A histidine, whose ring can both hydrogen-bond and lie flat against a neighbour, sits among leucines in a helix near the N terminus of the target, a nucleotidyltransferase domain-containing protein from a Burkholderiales bacterium. The binder is a nanobody, and residues are numbered sequentially along each chain. All structures, and all verdicts on whether a replacement helps or harms binding, are computed rather than measured.

Target sequence: MTPSEALNLHREALRQLCRSYGFARPCVFGSVLTHTDTEDSDLDLLVESQDGTTLFTLAGLEQDAQVLTGVRVSVLTPGFLSPKYRDRVMRQAEPL

Starting nanobody: QVQLQESGGGLVQPGGSLRLSCTASESISSFLVVGWYRQISGKERELVARIQIGSPPTDYSDSVKGRFTITRDNTKNTVYLQMNSLKRGDTAVYYCNALFIRGRRLKQIWGQGTQVTVSS

Backbone model:
């Protein structure tokens, strides 16, 4: 199953999961948006860091999202991206 | 604690029909996903059908498409699996499964299962 297929099935549930972690406006980016995703691709999520967000918070969301969707999920914040890559990702990202 | 109770299993001839019910101990409107899995003797548990919150596509395994239909009734806290055109290969224990959020964490629960036997 590709990340695009998983997103089509689980988009609303994934929104609610992100919200439960305190991320009000999760976004998708990467190969899902360009329709170049394969069964080896991650589902790439972008979330805004909040007070109390730690690496454990992000890892927990990644693991729960993988259980929910059945595909590998990568969760990033803008602050973890290099400035060059961040500008590109921020322009391409679309709301979950 | 959230509990799921399956019912509606039994013995049926090939070509027959059964309807399984899965009733939750609290409102299913807050569940992210509810579905049916089955375990054929000697095999691993496999997806049959699942339904997500909102108006998303219903997910069916290829082996049951066109024969089985999953529906939910929030007023009765119940999810149904209508099984038509049953085959001997559909003989299995059928389990209800739910995914929901409690305390910011994803929780998964299973029912105890109901036996479906298709035999002449």
């Amino acid at each position: 199953m590709t990340p695009s297929e998983a997103l089509n099935l689980h988009r609303e549930a994934l929104r609610q999961l992100c919200r439960s972690y305190g991320f009000a406006r999760p976004c998708v980016f990467g190969s899902v948006l360009t329709h170049t995703d394969t069964e080896d691709s991650d589902l790439d999520l972008l979330v805004e860091s909040q007070d109390g967000t730690t690496l454990f918070t992000l890892a927990g969301l990644e693991q729960d999202a993988q259980v929910l969707t059945g595909v590998r999920v990568s969760v990033l914040t803008p602050g973890f991206l290099s400035p060059k890559y961040r500008d590109r990702v921020m322009r391409q990202a679309e709301p979950l | 604690q959230v509990q799921l109770q399956e019912s509606g299993g039994g013995l049926v001839q090939p070509g027959g029909s059964l309807r399984l019910s899965c009733t939750a101990s609290e409102s299913i409107s807050s569940f992210l996903v509810v579905g049916w899995y089955r375990q054929i003797s000697g095999k691993e548990r496999e997806l049959v059908a699942r339904i997500q919150i909102g108006s998303p596509p219903t997910d069916y395994s290829d082996s049951v498409k066109g024969r089985f239909t999953i529906t939910r009734d929030n007023t009765k806290n119940t999810v149904y699996l209508q099984m038509n055109s049953l085959k001997r290969g559909d003989t299995a224990v059928y389990y209800c499964n739910a995914l929901f959020i409690r305390g910011r964490r994803l929780k998964q629960i299973w029912g105890q299962g109901t036996q479906v036997t298709v035999s002449s």

## Mutant 1: Arg104

The binder is changed by p.Arg104Gly in CDR3. The starting design cannot be placed reliably on the target, so none of its residues has assignable contacts. What follows for predicted binding is impairment. The mutant, with less charge and a freer backbone, is also unplaced and is set aside.

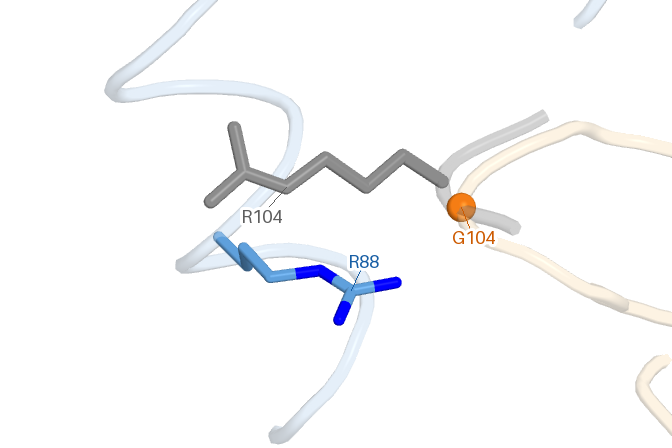
The p.Arg104Gly site near target Arg88, with the old binder laid onto the new pose (old side chain gray, new orange, target residues blue). Only one of the repeated predictions is pictured each time, with dashes for its possible hydrogen bonds; the discussion ignores those that don't recur across predictions.

## Mutant 2: Pro57, Asp59 and Leu106

Next comes p.Pro57Ser + p.Asp59Val + p.Leu106Asn, spanning CDR2 and CDR3; binding drops below that of the start, per the model. No dependable pose emerges, and the loss cannot be divided among the three replacements.

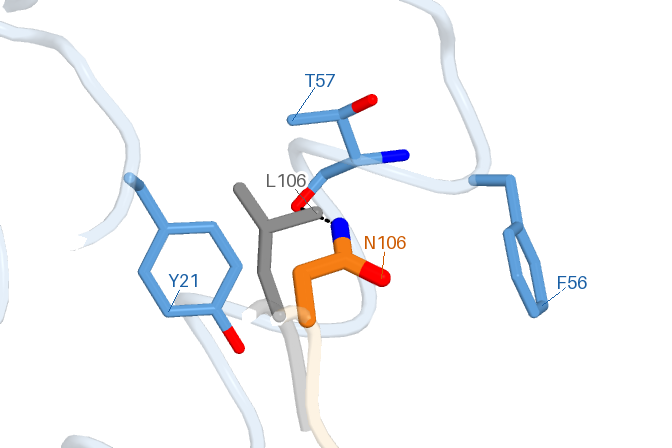
The p.Leu106Asn site near target Tyr21, Phe56 and Thr57, with the old binder laid onto the new pose.

## Mutant 3: Gln52 and Ile101

The pair p.Gln52Leu + p.Ile101Asn makes a CDR2 position nonpolar and a CDR3 position polar. Predicted binding comes out weaker than for the start. The placement remains uncertain, so contacts offer no explanation.

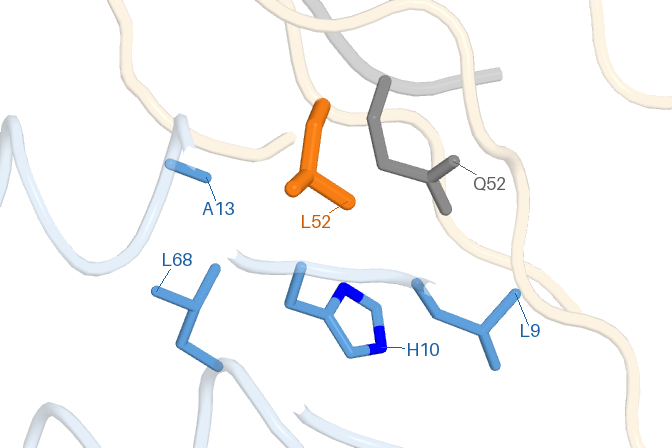
The p.Gln52Leu site with target Leu9, His10, Ala13 and Leu68.

## Mutant 4: Arg50

The replacement p.Arg50Gln exchanges a positive charge in CDR2 for a shorter, neutral amide. According to the structural model, it decreases binding relative to the start, again without a trustworthy pose.

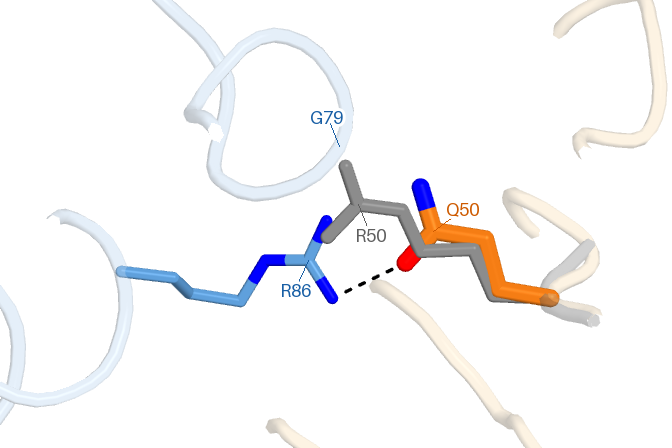
The p.Arg50Gln site near target Gly79 and Arg86, with the old binder superposed on the new pose.

## Mutant 5: Arg50

The same position receives an aromatic ring through p.Arg50Tyr. The computed result is impaired binding, and the complex stays ill defined. Neither neutral residue matches the starting arginine, for reasons the structures cannot show.

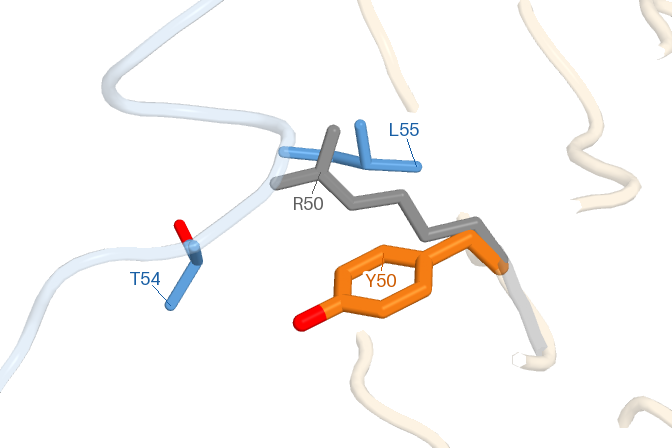
The p.Arg50Tyr site near target Thr54 and Leu55, with the old binder superposed on the new pose.

## Mutant 6: Leu106

In CDR3, p.Leu106Val shortens a hydrophobic side chain; modelled binding falls relative to the start. Reduced reach is a possible cause, but there is no reliable pose to check this against.

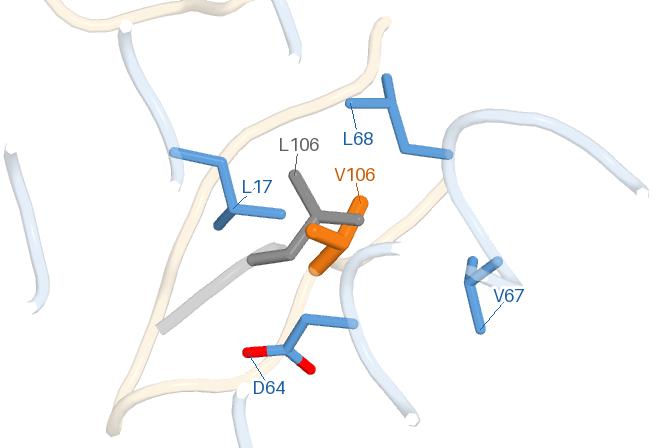
The p.Leu106Val site with target Leu17, Asp64, Val67 and Leu68.

## Mutant 7: Arg104

With p.Arg104Asn, which puts a small amide in CDR3, predicted binding comes out weaker and the pose stays unsettled. The starting sequence is still the best design so far.

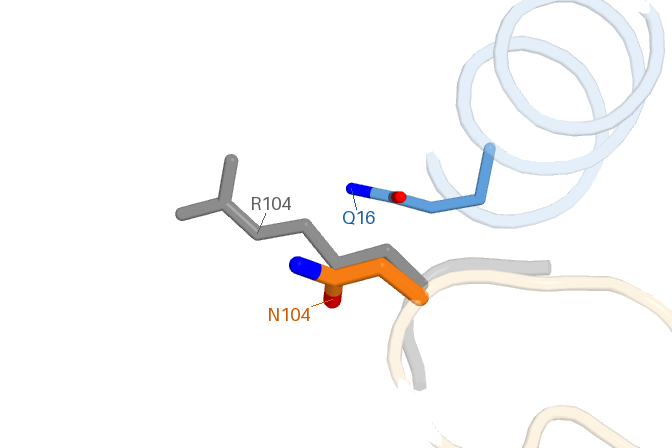
The p.Arg104Asn site near target Gln16, with the old binder laid onto the new pose.

## Mutant 8: Gln52

The replacement p.Gln52Asp turns a CDR2 amide with no assignable partner into a shorter carboxylate. According to the structural model, it increases binding, and it is carried forward.

The nanobody now has a credible pose, in which its Asp52 rests against target His10 and hydrogen-bonds to it. A carboxylate is a good acceptor for an imidazole NH, so this pair plausibly anchors the loop. The leucine in mutant 3 could not form such a bond, although it was not tested alone.

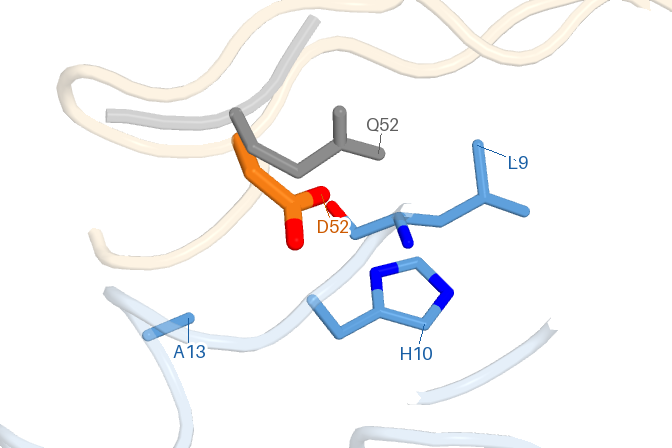
The p.Gln52Asp site with target Leu9, His10 and Ala13.

## Mutant 9: Arg104

The Asp52 design is changed by p.Arg104Asn, at an arginine that now lies against target Ser20. What follows for predicted binding is impairment.

Asn104 only grazes target Ser20 and Tyr21, and binder Leu106 loses its contact with target Leu17. The short amide seems to give up the arginine's packing without supplying anything in return.

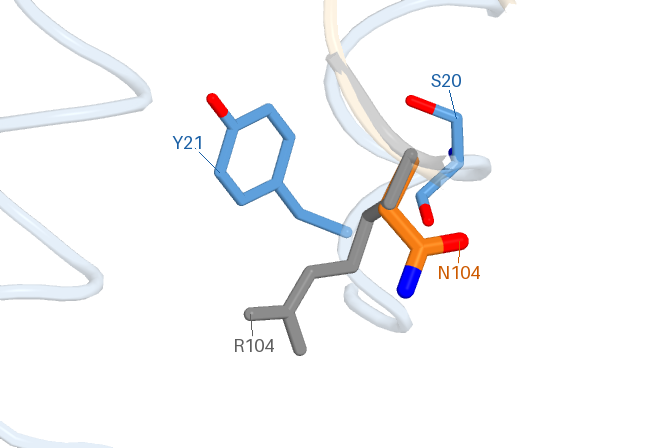
The p.Arg104Asn site with target Ser20 and Tyr21.

## Mutant 10: Arg104

The same arginine beside target Ser20 gives way to an indole in p.Arg104Trp; binding holds about steady, per the model, and the Asp52 design is retained.

Trp104 makes a backbone hydrogen bond to target Ser20, which may offset the lost packing. A positive charge appears dispensable here.

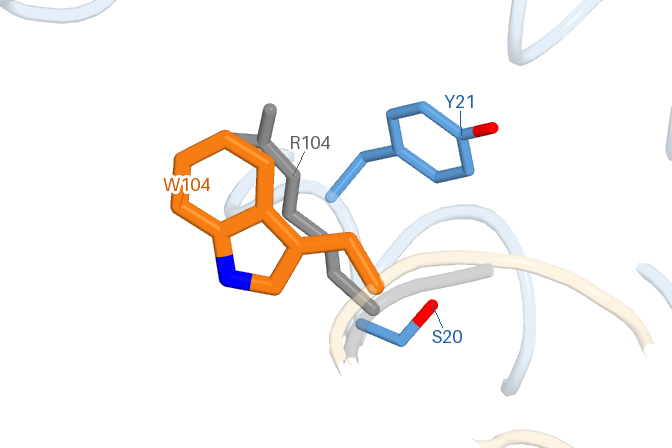
The p.Arg104Trp site with target Ser20 and Tyr21.

## Mutant 11: Ile53, Gly54 and Arg104

This mutant combines p.Ile53Leu + p.Gly54Val + p.Arg104Gly. Beforehand, binder Ile53 touches target Ala13 and Gln16, Gly54 has no lasting partner, and Arg104 meets target Ser20. Predicted binding comes out stronger than for the best design so far, and all three replacements are kept.

Leu53 makes no consistent contact, while Val54 settles against target Glu12 and Ala13, and Gly104 forms a backbone hydrogen bond to Ser20. Binder Leu32 moves from target Gln16 to Leu68, and binder Arg50 and Leu106 lose their packing against His10 and Leu17, respectively.

Valine may suit the shallow surface around a helical alanine, but no single replacement can take the credit. Since p.Arg104Gly alone was unfavorable in the starting design, either its effect depends on context or its companions outweigh it.

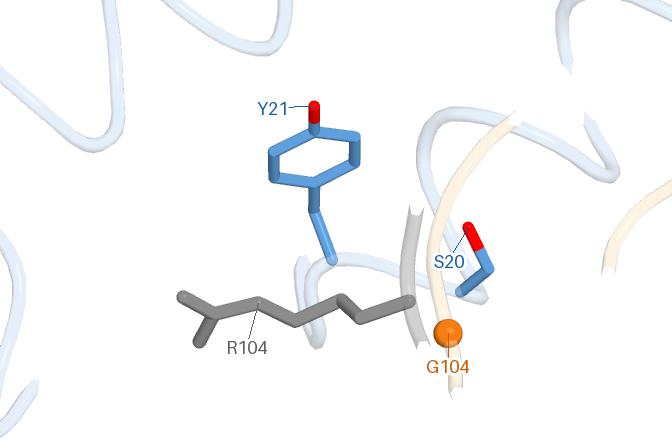
The p.Arg104Gly site with target Ser20 and Tyr21.

## Mutant 12: Asp52

The replacement p.Asp52Glu adds one methylene to the side chain bonded to target His10. According to the structural model, it decreases binding sharply relative to mutant 11.

Glu52 keeps both the hydrogen bond and the packing with His10. The differences lie elsewhere: binder Leu32 slips from target Leu68 back to Gln16, and binder Leu99 leaves Val67. Accommodating the longer side chain probably shifts the nanobody away from this hydrophobic patch. A chemically conservative change can thus be geometrically costly.

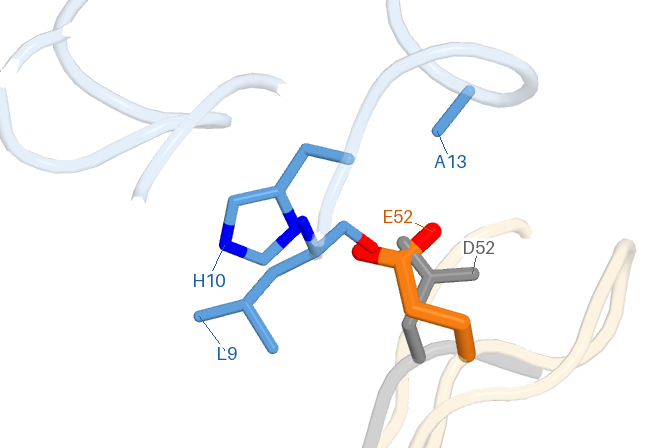
The p.Asp52Glu site with target Leu9, His10 and Ala13.

## Mutant 13: Ser55, Leu99 and Leu106

The binder is changed by p.Ser55Phe + p.Leu99Ile + p.Leu106Phe. Its Ser55 only brushes target Leu9 and Glu12, whereas both leucines cover target Val67 and Leu68. Leu106 also lies against target Asp64 and makes a backbone hydrogen bond to it. What follows for predicted binding is severe impairment.

The mutant has no reliable pose. Altered branching at 99 and a rigid ring at 106 may spoil a close aliphatic fit, though the added bulk at 55 could also be responsible.

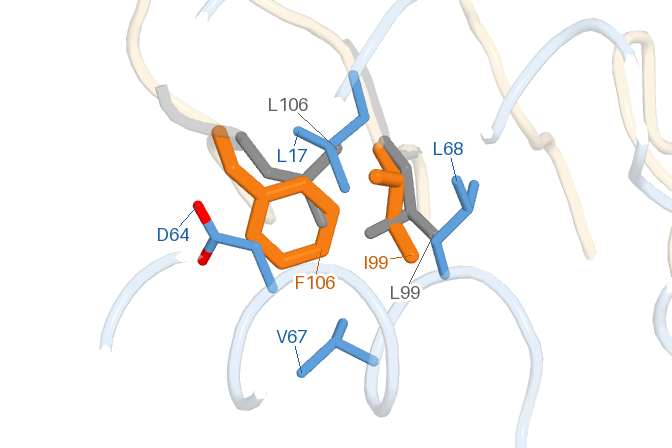
The p.Leu106Phe + p.Leu99Ile sites near target Leu17, Asp64, Val67 and Leu68, with the mutant laid onto the earlier design's pose.

## Mutant 14: Val54, Leu99 and Arg105

Next is p.Val54Leu + p.Leu99Ile + p.Arg105Ile. In the best design so far, Val54 contacts target Glu12 and Ala13, Leu99 contacts target Val67 and Leu68, and Arg105 leans on target Tyr21. Binding drops steeply, per the model.

Again the nanobody cannot be placed with confidence. The p.Leu99Ile replacement is shared with mutant 13, which makes it a suspect, but crowding at 54 or the loss of the arginine–tyrosine contact could matter as much.

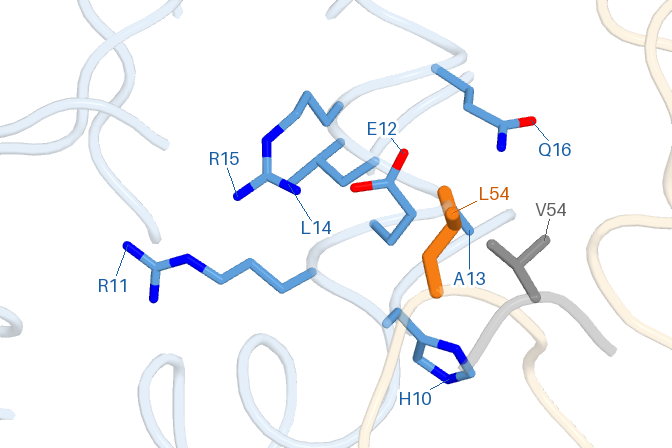
The p.Val54Leu site near target His10 through Gln16, with the mutant laid onto the earlier design's pose.

## Mutant 15: Asp59

The replacement p.Asp59Glu lengthens a CDR2 side chain that touches target Leu9. Predicted binding comes out about equal to that of the best design so far, so the aspartate stays.

Glu59 keeps the Leu9 contact. The extra methylene that was so costly at 52 is tolerated here, perhaps because simple packing constrains geometry less than a hydrogen bond does.

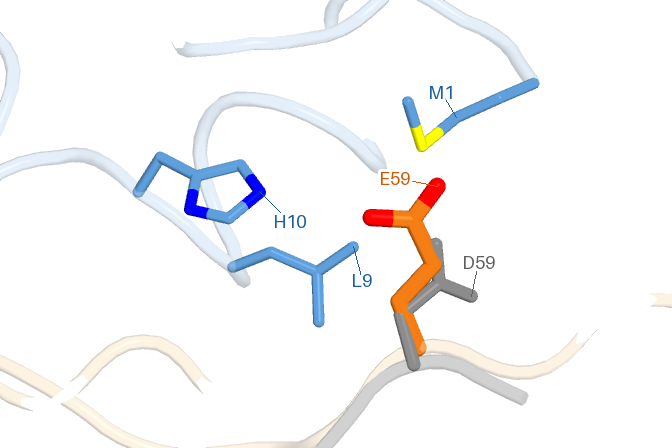
The p.Asp59Glu site with target Met1, Leu9 and His10.

## Mutant 16: Pro57 and Lys107

The pair p.Pro57Gly + p.Lys107Gln alters a CDR2 proline resting on target Leu9 and a CDR3 lysine with no persistent target contact. According to the structural model, it increases binding greatly over mutant 11, and both replacements are kept.

Gly57 only skims Leu9, and Gln107 has no regular partner. The new contacts belong to other binder residues: Arg50 hydrogen-bonds to the backbone of target Val67, and Asp59 reaches target Met1. Removing the proline ring may let CDR2 seat itself better, but the loss of charge at 107 may also contribute.

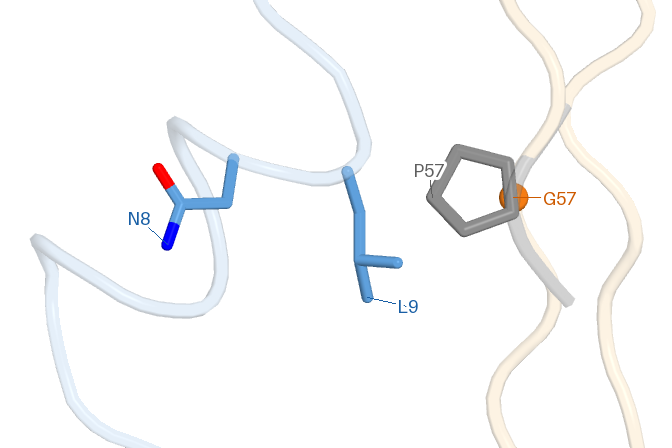
The p.Pro57Gly site with target Asn8 and Leu9.

## The resulting interface

The best design overall is mutant 16, which carries p.Gln52Asp + p.Ile53Leu + p.Gly54Val + p.Pro57Gly + p.Arg104Gly + p.Lys107Gln. It has a confidently modelled interface and is predicted to bind far better than the start.

Final nanobody: QVQLQESGGGLVQPGGSLRLSCTASESISSFLVVGWYRQISGKERELVARIDLVSPGTDYSDSVKGRFTITRDNTKNTVYLQMNSLKRGDTAVYYCNALFIRGGRLQQIWGQGTQVTVSS

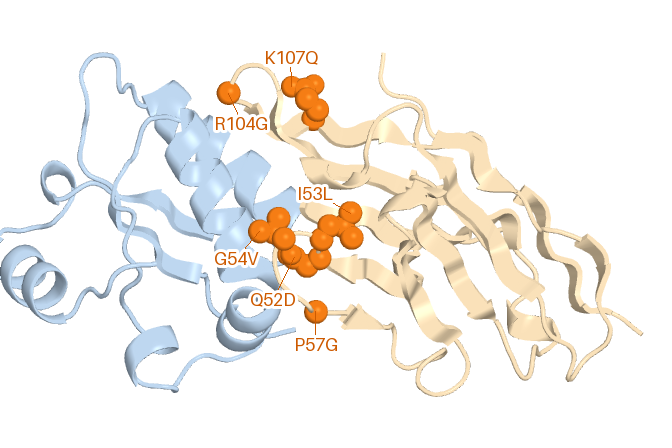
The final complex, with the target pale blue, the binder pale orange and the side chains that differ from the start as orange spheres.

In CDR2, the predictions favor a short carboxylate at binder position 52 to hydrogen-bond with target His10. Around it, the best design has a compact valine at 54 against target Glu12 and Ala13, and an acidic residue at 59 beside Leu9, where either length serves. Its Arg50 donates hydrogen bonds to the backbone of target Val67 and Leu68.

The side chains of that hydrophobic pair are covered by binder leucines 99 and 106, joined on Leu68 by binder Leu32. Elsewhere in CDR3, Ile101 lies across target Gln16, Leu17 and Ser20, and Arg105 meets target Tyr21, while positions 104 and 106 make backbone hydrogen bonds to target Ser20 and Asp64. Glycines at 57 and 104 and glutamine at 107 are favored, though only as parts of the combinations tested.

The predictions argue against glutamate at 52 and asparagine at 104 and, on the weaker evidence of unplaced designs, against replacing Arg50 or shortening Leu106. They also strongly disfavor the combinations that reshape the CDR3 leucines while adding bulk at 54 or 55.